Fitting a nanobody to a Bacillaceae anti-anti-sigma regulatory factor

The chemical problem at this site is that greasy and charged side chains share one largely helical surface. A binder for this anti-anti-sigma regulatory factor from Bacillaceae has to cover leucines and a phenylalanine while accommodating a nearby histidine, lysine and aspartate, which are costly to bury without partners. All structures and binding effects described here are computed, and none is measured.

Target sequence: MVPITKGIAILPLIGEVDTERATLLLEETLKKANELKLSHLLFDLSGVMIVDTMVAHQIFKIVDALGLLGVKTILIGIRPEVAQTMIQLGIDFSKITIEANLEQALLGLNLTIDTLG

Starting nanobody: QVQLQESGGGLVQAGGSLRLSCTTSGLGSNVVELSWFRQAPGEEREFVGAIFLGWGPSDYADSVKGRFTISRDNAKNTFYLQMNSLKTEDTAVYYCAAEGLLDPKEVRLEVYWGQGTQVTVSS

Co-folded model of the target and the binder:
Amino acid sequence: MVPITKGIAILPLIGEVDTERATLLLEETLKKANELKLSHLLFDLSGVMIVDTMVAHQIFKIVDALGLLGVKTILIGIRPEVAQTMIQLGIDFSKITIEANLEQALLGLNLTIDTLG
Amino acid sequence: QVQLQESGGGLVQAGGSLRLSCTTSGLGSNVVELSWFRQAPGEEREFVGAIFLGWGPSDYADSVKGRFTISRDNAKNTFYLQMNSLKTEDTAVYYCAAEGLLDPKEVRLEVYWGQGTQVTVSS
């Protein structure tokens, strides 16, 4: 997890994500989000190539748990193939903010290079 | 303290119906998932179904799809497993579970289990 500015961090998901790794990620993410007093977390899914039902449910748990802590989640970098698989799994994207990339997510938060400086 | 208690188990004939209840205390609004599992003698605990309180769809094991339904009554702090068209293969101890941020001192998801209720389906 990499802080961007006060209250905002990015978490790149890199490599294969199985149930055990997703569980560890969940615990670490919640602890760090609380320590950094985040208002927003950007999940970068650009490195995620394959999603199954178990992985998708773990990602849902992370998003919902962060919501209980008052942390709003923005998903970025979702590959079209992964998005199609998540829709086929019955995932409702209407409840989550999705942006194409980091730049678009920052613009949605009213952040530019000038405001980050 | 978080507590879950199942009730409604018993003996029922094949083809019959039974509704299990899981009464919860100490959960509050910090729950992300409510689920049911079962364990037959000599077998591993098997997932039956779950409802997610956020944005995931309900999920059920293939062996129970179309026959079992999970519902909840937040006013009574209770969720249910409605079991229809019961088969002898459904004989097991049924456990309810909840997952959420249930310890106010710990910033992590925890799973709490009930003690189990026996369901026996006779032919």

Numbering runs sequentially along each chain and follows no antibody scheme. At the start, binder E33 and E99 form salt bridges with target K61. The binder's CDR2 lies over target H57, F60 and D64, while CDR3 residues L101, V107 and L109 cover target L26, L30, L68 and L69. Each trial modifies the incumbent, meaning the best design so far, and is compared with it.

1. P104I replaces a CDR3 proline that has no stable contact with the target. Predicted binding is reduced, so the starting design remains the incumbent. The variant cannot be placed reliably on the target, and the contacts offer no explanation for the loss.

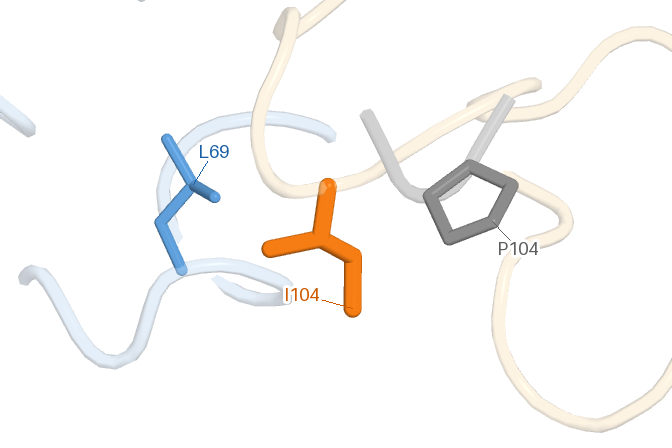
P104I near target L69, with the old side chain gray, the new one orange and the target blue, as in all close-ups. Dashes in these pictures mark polar contacts in a single prediction; the discussion ignores those that don't recur across predictions.

2. F52V shrinks a CDR2 aromatic that rests against target H57. The variant is predicted to bind far better and becomes the incumbent. Valine keeps H57 and adds target K61, which binder V32 and E33 now pack against too, although binder W55 loses target F60 and V63. Removing the rigid ring probably lets CDR1 and CDR2 settle more closely around the lysine.

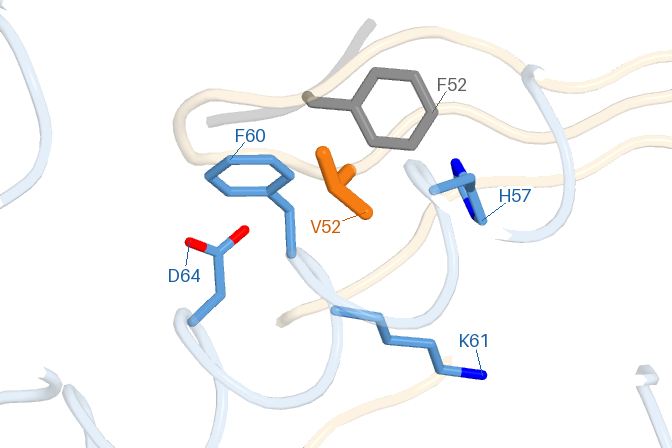
F52V with target H57, F60, K61 and D64.

3. W55S removes a CDR2 tryptophan that, in the incumbent, leans on target K95. The mutation is computed to be favorable and is carried forward. Serine contacts target I96, while binder V32 regains target D64 and binder P57 reaches target T53. The indole may have been contributing too little for its bulk, leaving a small polar residue the easier fit.

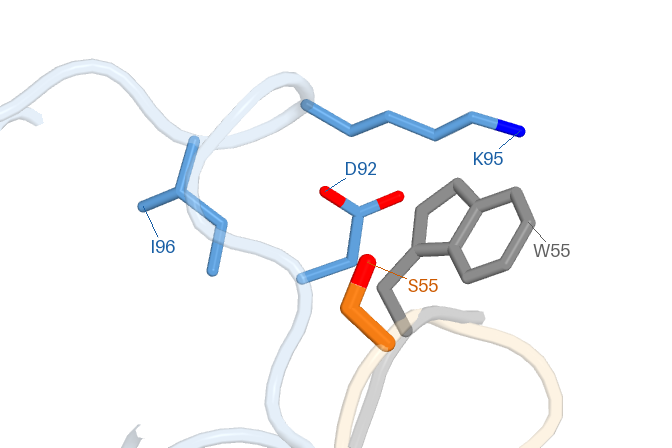
W55S with target D92, K95 and I96.

4. V107I adds one carbon to a CDR3 side chain seated against target L30, N34 and L69. Predicted binding is essentially unchanged, and valine stays. Isoleucine meets the same residues, suggesting that this patch has room for the extra carbon but gains little from it.

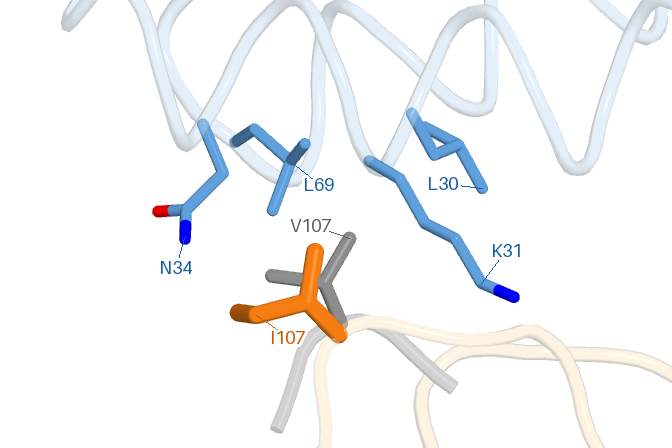
V107I with target L30, K31, N34 and L69.

5. P57V changes a CDR2 proline that touches target T53, A56, H57 and I91 and hydrogen bonds to H57 through its backbone. The variant is inferior by the score and is set aside. Valine keeps A56 and H57 and picks up target F60, but gives up T53, I91 and the hydrogen bond. With the rest of the loop as it stands, that trade apparently does not pay.

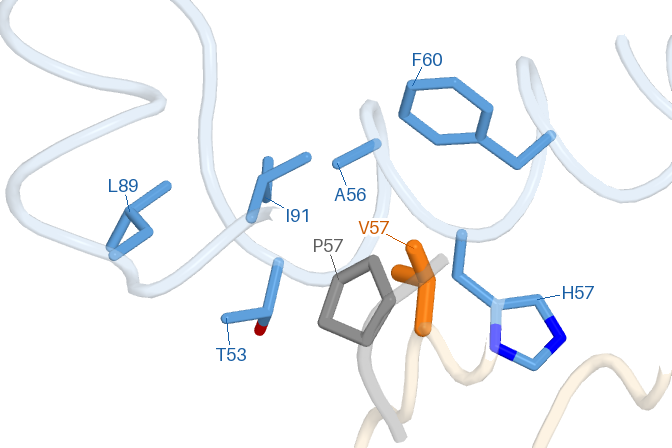
P57V with target T53, A56, H57, F60, L89 and I91.

6. P104I is tried again, now on the design carrying F52V and W55S, where the proline still lacks a steady partner. The two designs are about level by the score, so the incumbent stays. Isoleucine only grazes target N34 and L69, probably too lightly to matter. Comparison with trial 1 shows that a mutation's computed effect can depend on its background.

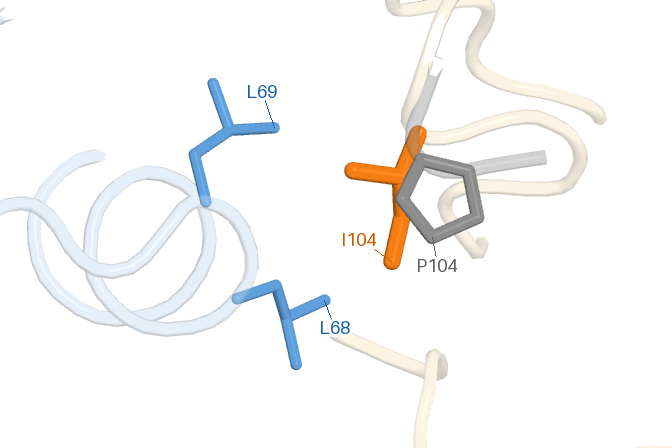
P104I with target L68 and L69.

7. E99F, K105R and V107I alter CDR3 together. Binder E99 forms a salt bridge with target K61, K105 has no lasting contact, and V107 sits against target L30, N34 and L69. Predicted binding is greatly reduced, and none is kept. F99 packs against target L26 and K61, R105 stays free, and I107 retains the valine's partners. The lost salt bridge is the likeliest cause, since a phenyl ring cannot balance the lysine's charge, but E99F is not tested alone.

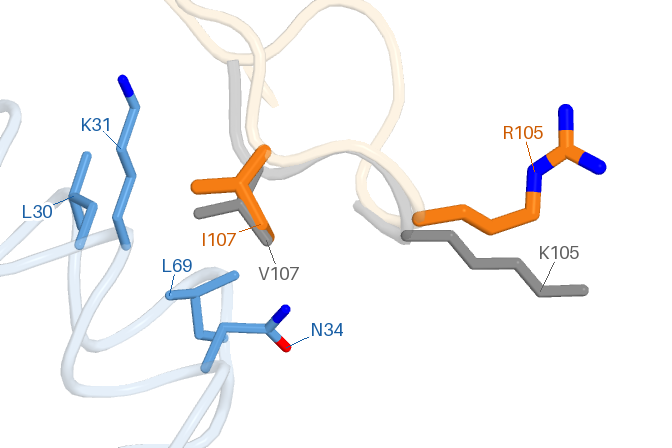
V107I and K105R with target L30, K31, N34 and L69.

8. G54A, P104I and V107I combine changes in CDR2 and CDR3. The G54 backbone hydrogen bonds to target D64, P104 has no regular partner, and V107 touches target L30, N34 and L69. The set is computed to be strongly unfavorable and is dropped. A54 keeps the hydrogen bond and presses on D64, I104 makes no stable contact, and I107 adds target K31. Because both CDR3 mutations are individually neutral on this incumbent, suspicion falls on alanine, whose methyl may crowd the aspartate or strain the turn. A combined effect remains possible.

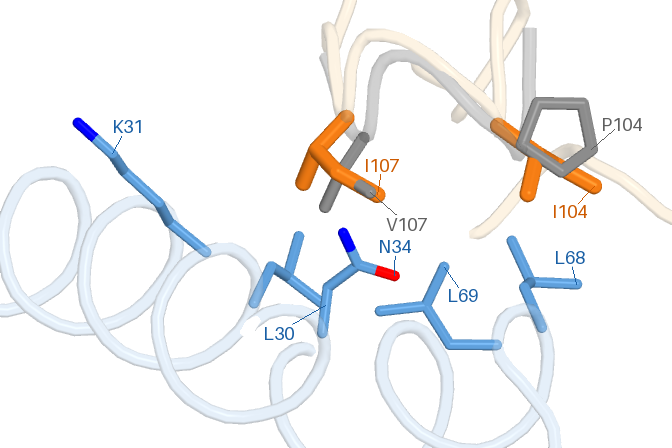
V107I and P104I with target L30, K31, N34, L68 and L69.

9. E33V replaces the CDR1 glutamate that hydrogen bonds to target H57 and both packs and pairs with target K61. The variant is predicted to bind far worse, so glutamate stays. No dependable binding arrangement emerges. Valine can supply neither the charge nor the hydrogen bond, which suggests that these polar interactions anchor the nanobody.

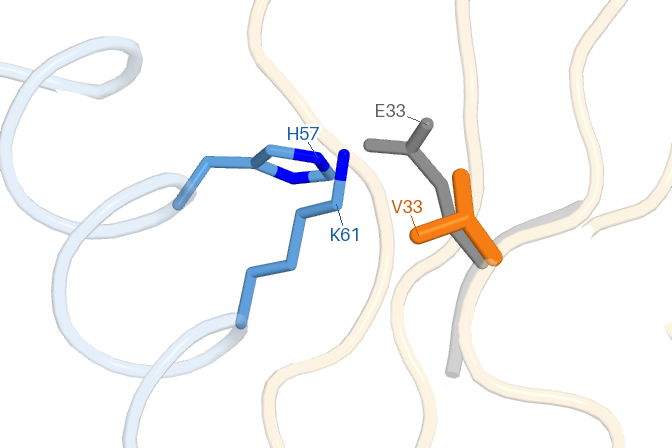
E33V, laid onto the earlier design's pose, with target H57 and K61.

10. V31I, G56S and L109Q change one residue in each CDR. Binder V31 has no consistent contact, G56 brushes target F60, and L109 lies on target L26 and L30. The result is far inferior by the score and is discarded. Its placement is too uncertain to assign new contacts. A polar amide is plausibly a poor match for those leucines, though losing the flexible glycine or enlarging residue 31 could also contribute.

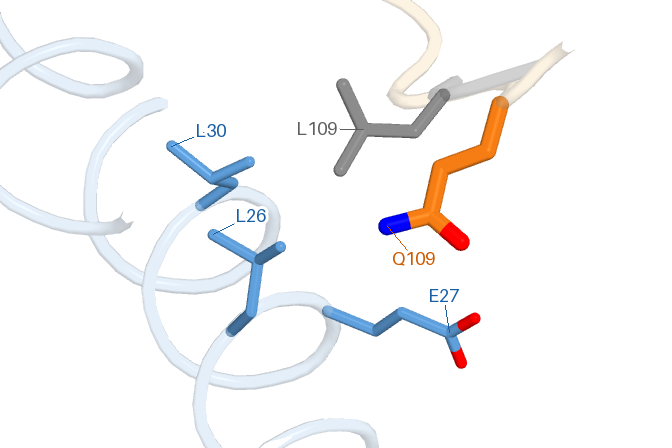
L109Q with target L26, E27 and L30.

11. S29D puts a negative charge on a CDR1 position that only skims target L68. Predicted binding is about the same, and serine is retained. Aspartate makes the same glancing contact. The position probably faces mostly solvent, where a charge can stay hydrated at little cost.

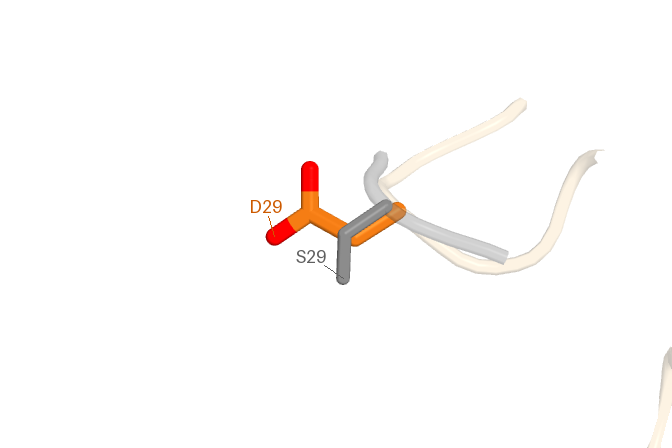
S29D, with no target residue close enough to be drawn.

12. V52Y puts an aromatic side chain where the CDR2 valine contacts target H57 and K61. This is computed to be highly unfavorable, and the incumbent stands. Tyrosine keeps only H57, and binder E33 loses both its hydrogen bond to H57 and its packing on K61. Added packing by binder E99 and L109 does not compensate. Taken with trial 2, this suggests that a ring at position 52 interferes with the fit of E33.

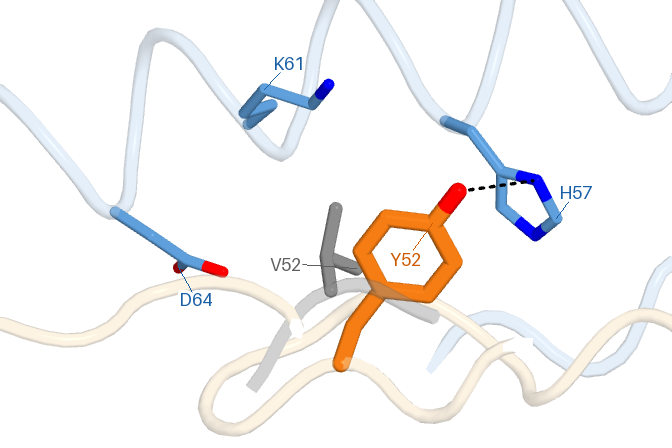
V52Y with target H57, K61 and D64.

13. V32T, D59S and L109E again span the three CDRs. Binder V32 nestles among target K61, D64, A65 and L68, D59 touches target M54 and H57, and L109 covers target L26 and L30. Predicted binding is sharply reduced, and the set is rejected. The complex can no longer be modelled with confidence. Two nonpolar contact residues become polar or charged, which likely makes them harder to bury, but their effects cannot be separated from each other or from D59S.

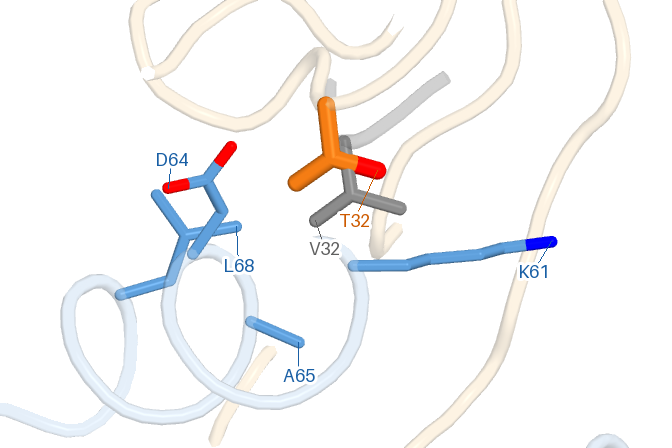
V32T with target K61, D64, A65 and L68.

14. A50T enlarges a CDR2 alanine that just reaches target H57. The variant is predicted to bind much worse, so alanine stays. Threonine packs against H57, as binder E33 now does, while binder D59 leaves target M54 and H57 for T53. The branched side chain may disturb the arrangement around the histidine, so a closer contact need not be a more useful one.

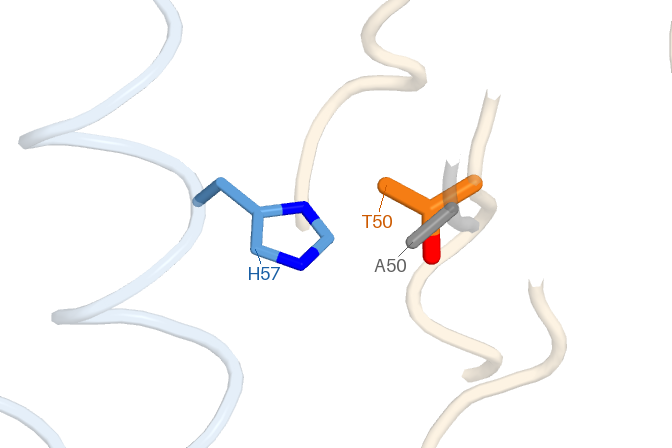
A50T with target H57.

15. V52L, P57V and E106T come as a set. In CDR2, V52 touches target H57 and K61, and P57 contacts target T53, A56, H57 and I91, while E106 in CDR3 has no steady partner. Predicted binding is improved, and all three mutations enter the incumbent. L52 adds target F60, V57 lies against target H57, F60, L89 and I91, and T106 stays unengaged. Binder S55 also gains packing on F60 and hydrogen bonds to target D64. Fuller coverage of F60 is a plausible reason. Since P57V alone is unfavorable in trial 5, leucine may either change how the valine sits or outweigh its cost.

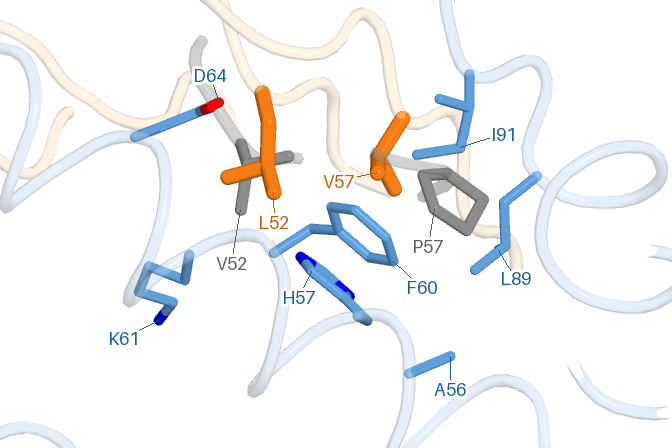
P57V and V52L with target A56, H57, F60, K61, D64, L89 and I91.

16. G28T, G54A and E99F replace a CDR1 glycine with no stable contact, the CDR2 glycine bonded to target D64, and the CDR3 glutamate paired with target K61. The combination is inferior by the score and is not adopted. T28 finds no partner, A54 touches D64 without the hydrogen bond, and F99 contacts target L26 and K61 without the salt bridge. Backbone bonds from binder S55 to target D92 and binder S58 to target L89 also disappear. These polar losses probably account for the result, in line with the suspicions from trials 7 and 8, though no mutation is isolated.

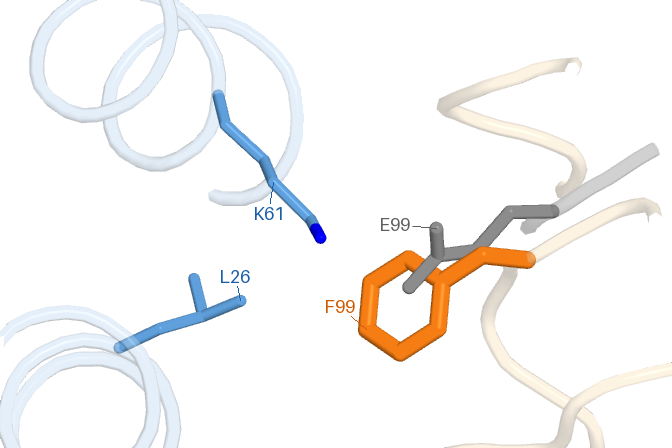
E99F with target L26 and K61.

The best design overall comes from trial 15. It carries F52L, W55S, P57V and E106T relative to the start, is predicted to bind far better than that design, and has a confidently modelled interface.

Final nanobody: QVQLQESGGGLVQAGGSLRLSCTTSGLGSNVVELSWFRQAPGEEREFVGAILLGSGVSDYADSVKGRFTISRDNAKNTFYLQMNSLKTEDTAVYYCAAEGLLDPKTVRLEVYWGQGTQVTVSS

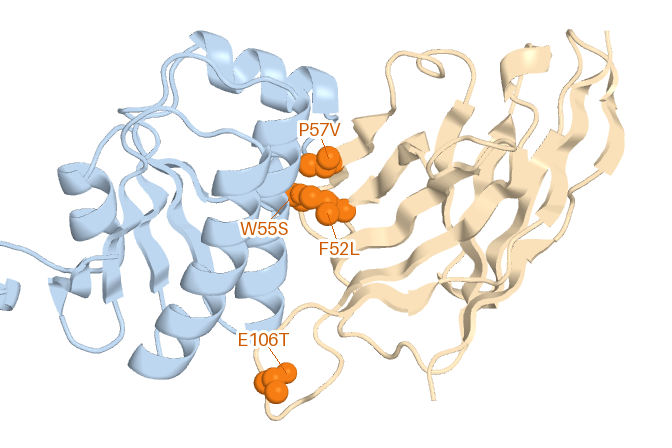
The whole final complex, with the target pale blue, the binder pale orange and the side chains that differ from the start as orange spheres.

For this target, the predictions favor a charged center with nonpolar packing on either side. The center is binder E33 and E99, both paired with target K61, with E33 also hydrogen bonding to target H57. The evidence for glutamate is direct at 33, whereas at 99 it comes only from combined mutations.

In CDR2, they favor an aliphatic residue at 52, alanine at 50, serine over tryptophan at 55, and probably glycine at 54 beside target D64. Valine at 57 is favored only in the set containing L52, where both cover target F60. On the other side, binder V32, L101, V107 and L109 cover the target's leucine-rich patch and appear best left hydrophobic, although L101 is never varied and positions 32 and 109 change only in combinations.

The predictions argue against aromatic rings at 52, extra bulk at 50 and probably 54, removing either glutamate from the lysine, and placing polar groups on the leucine patch. Isoleucine at 104 or 107 and aspartate at 29 bring no predicted gain.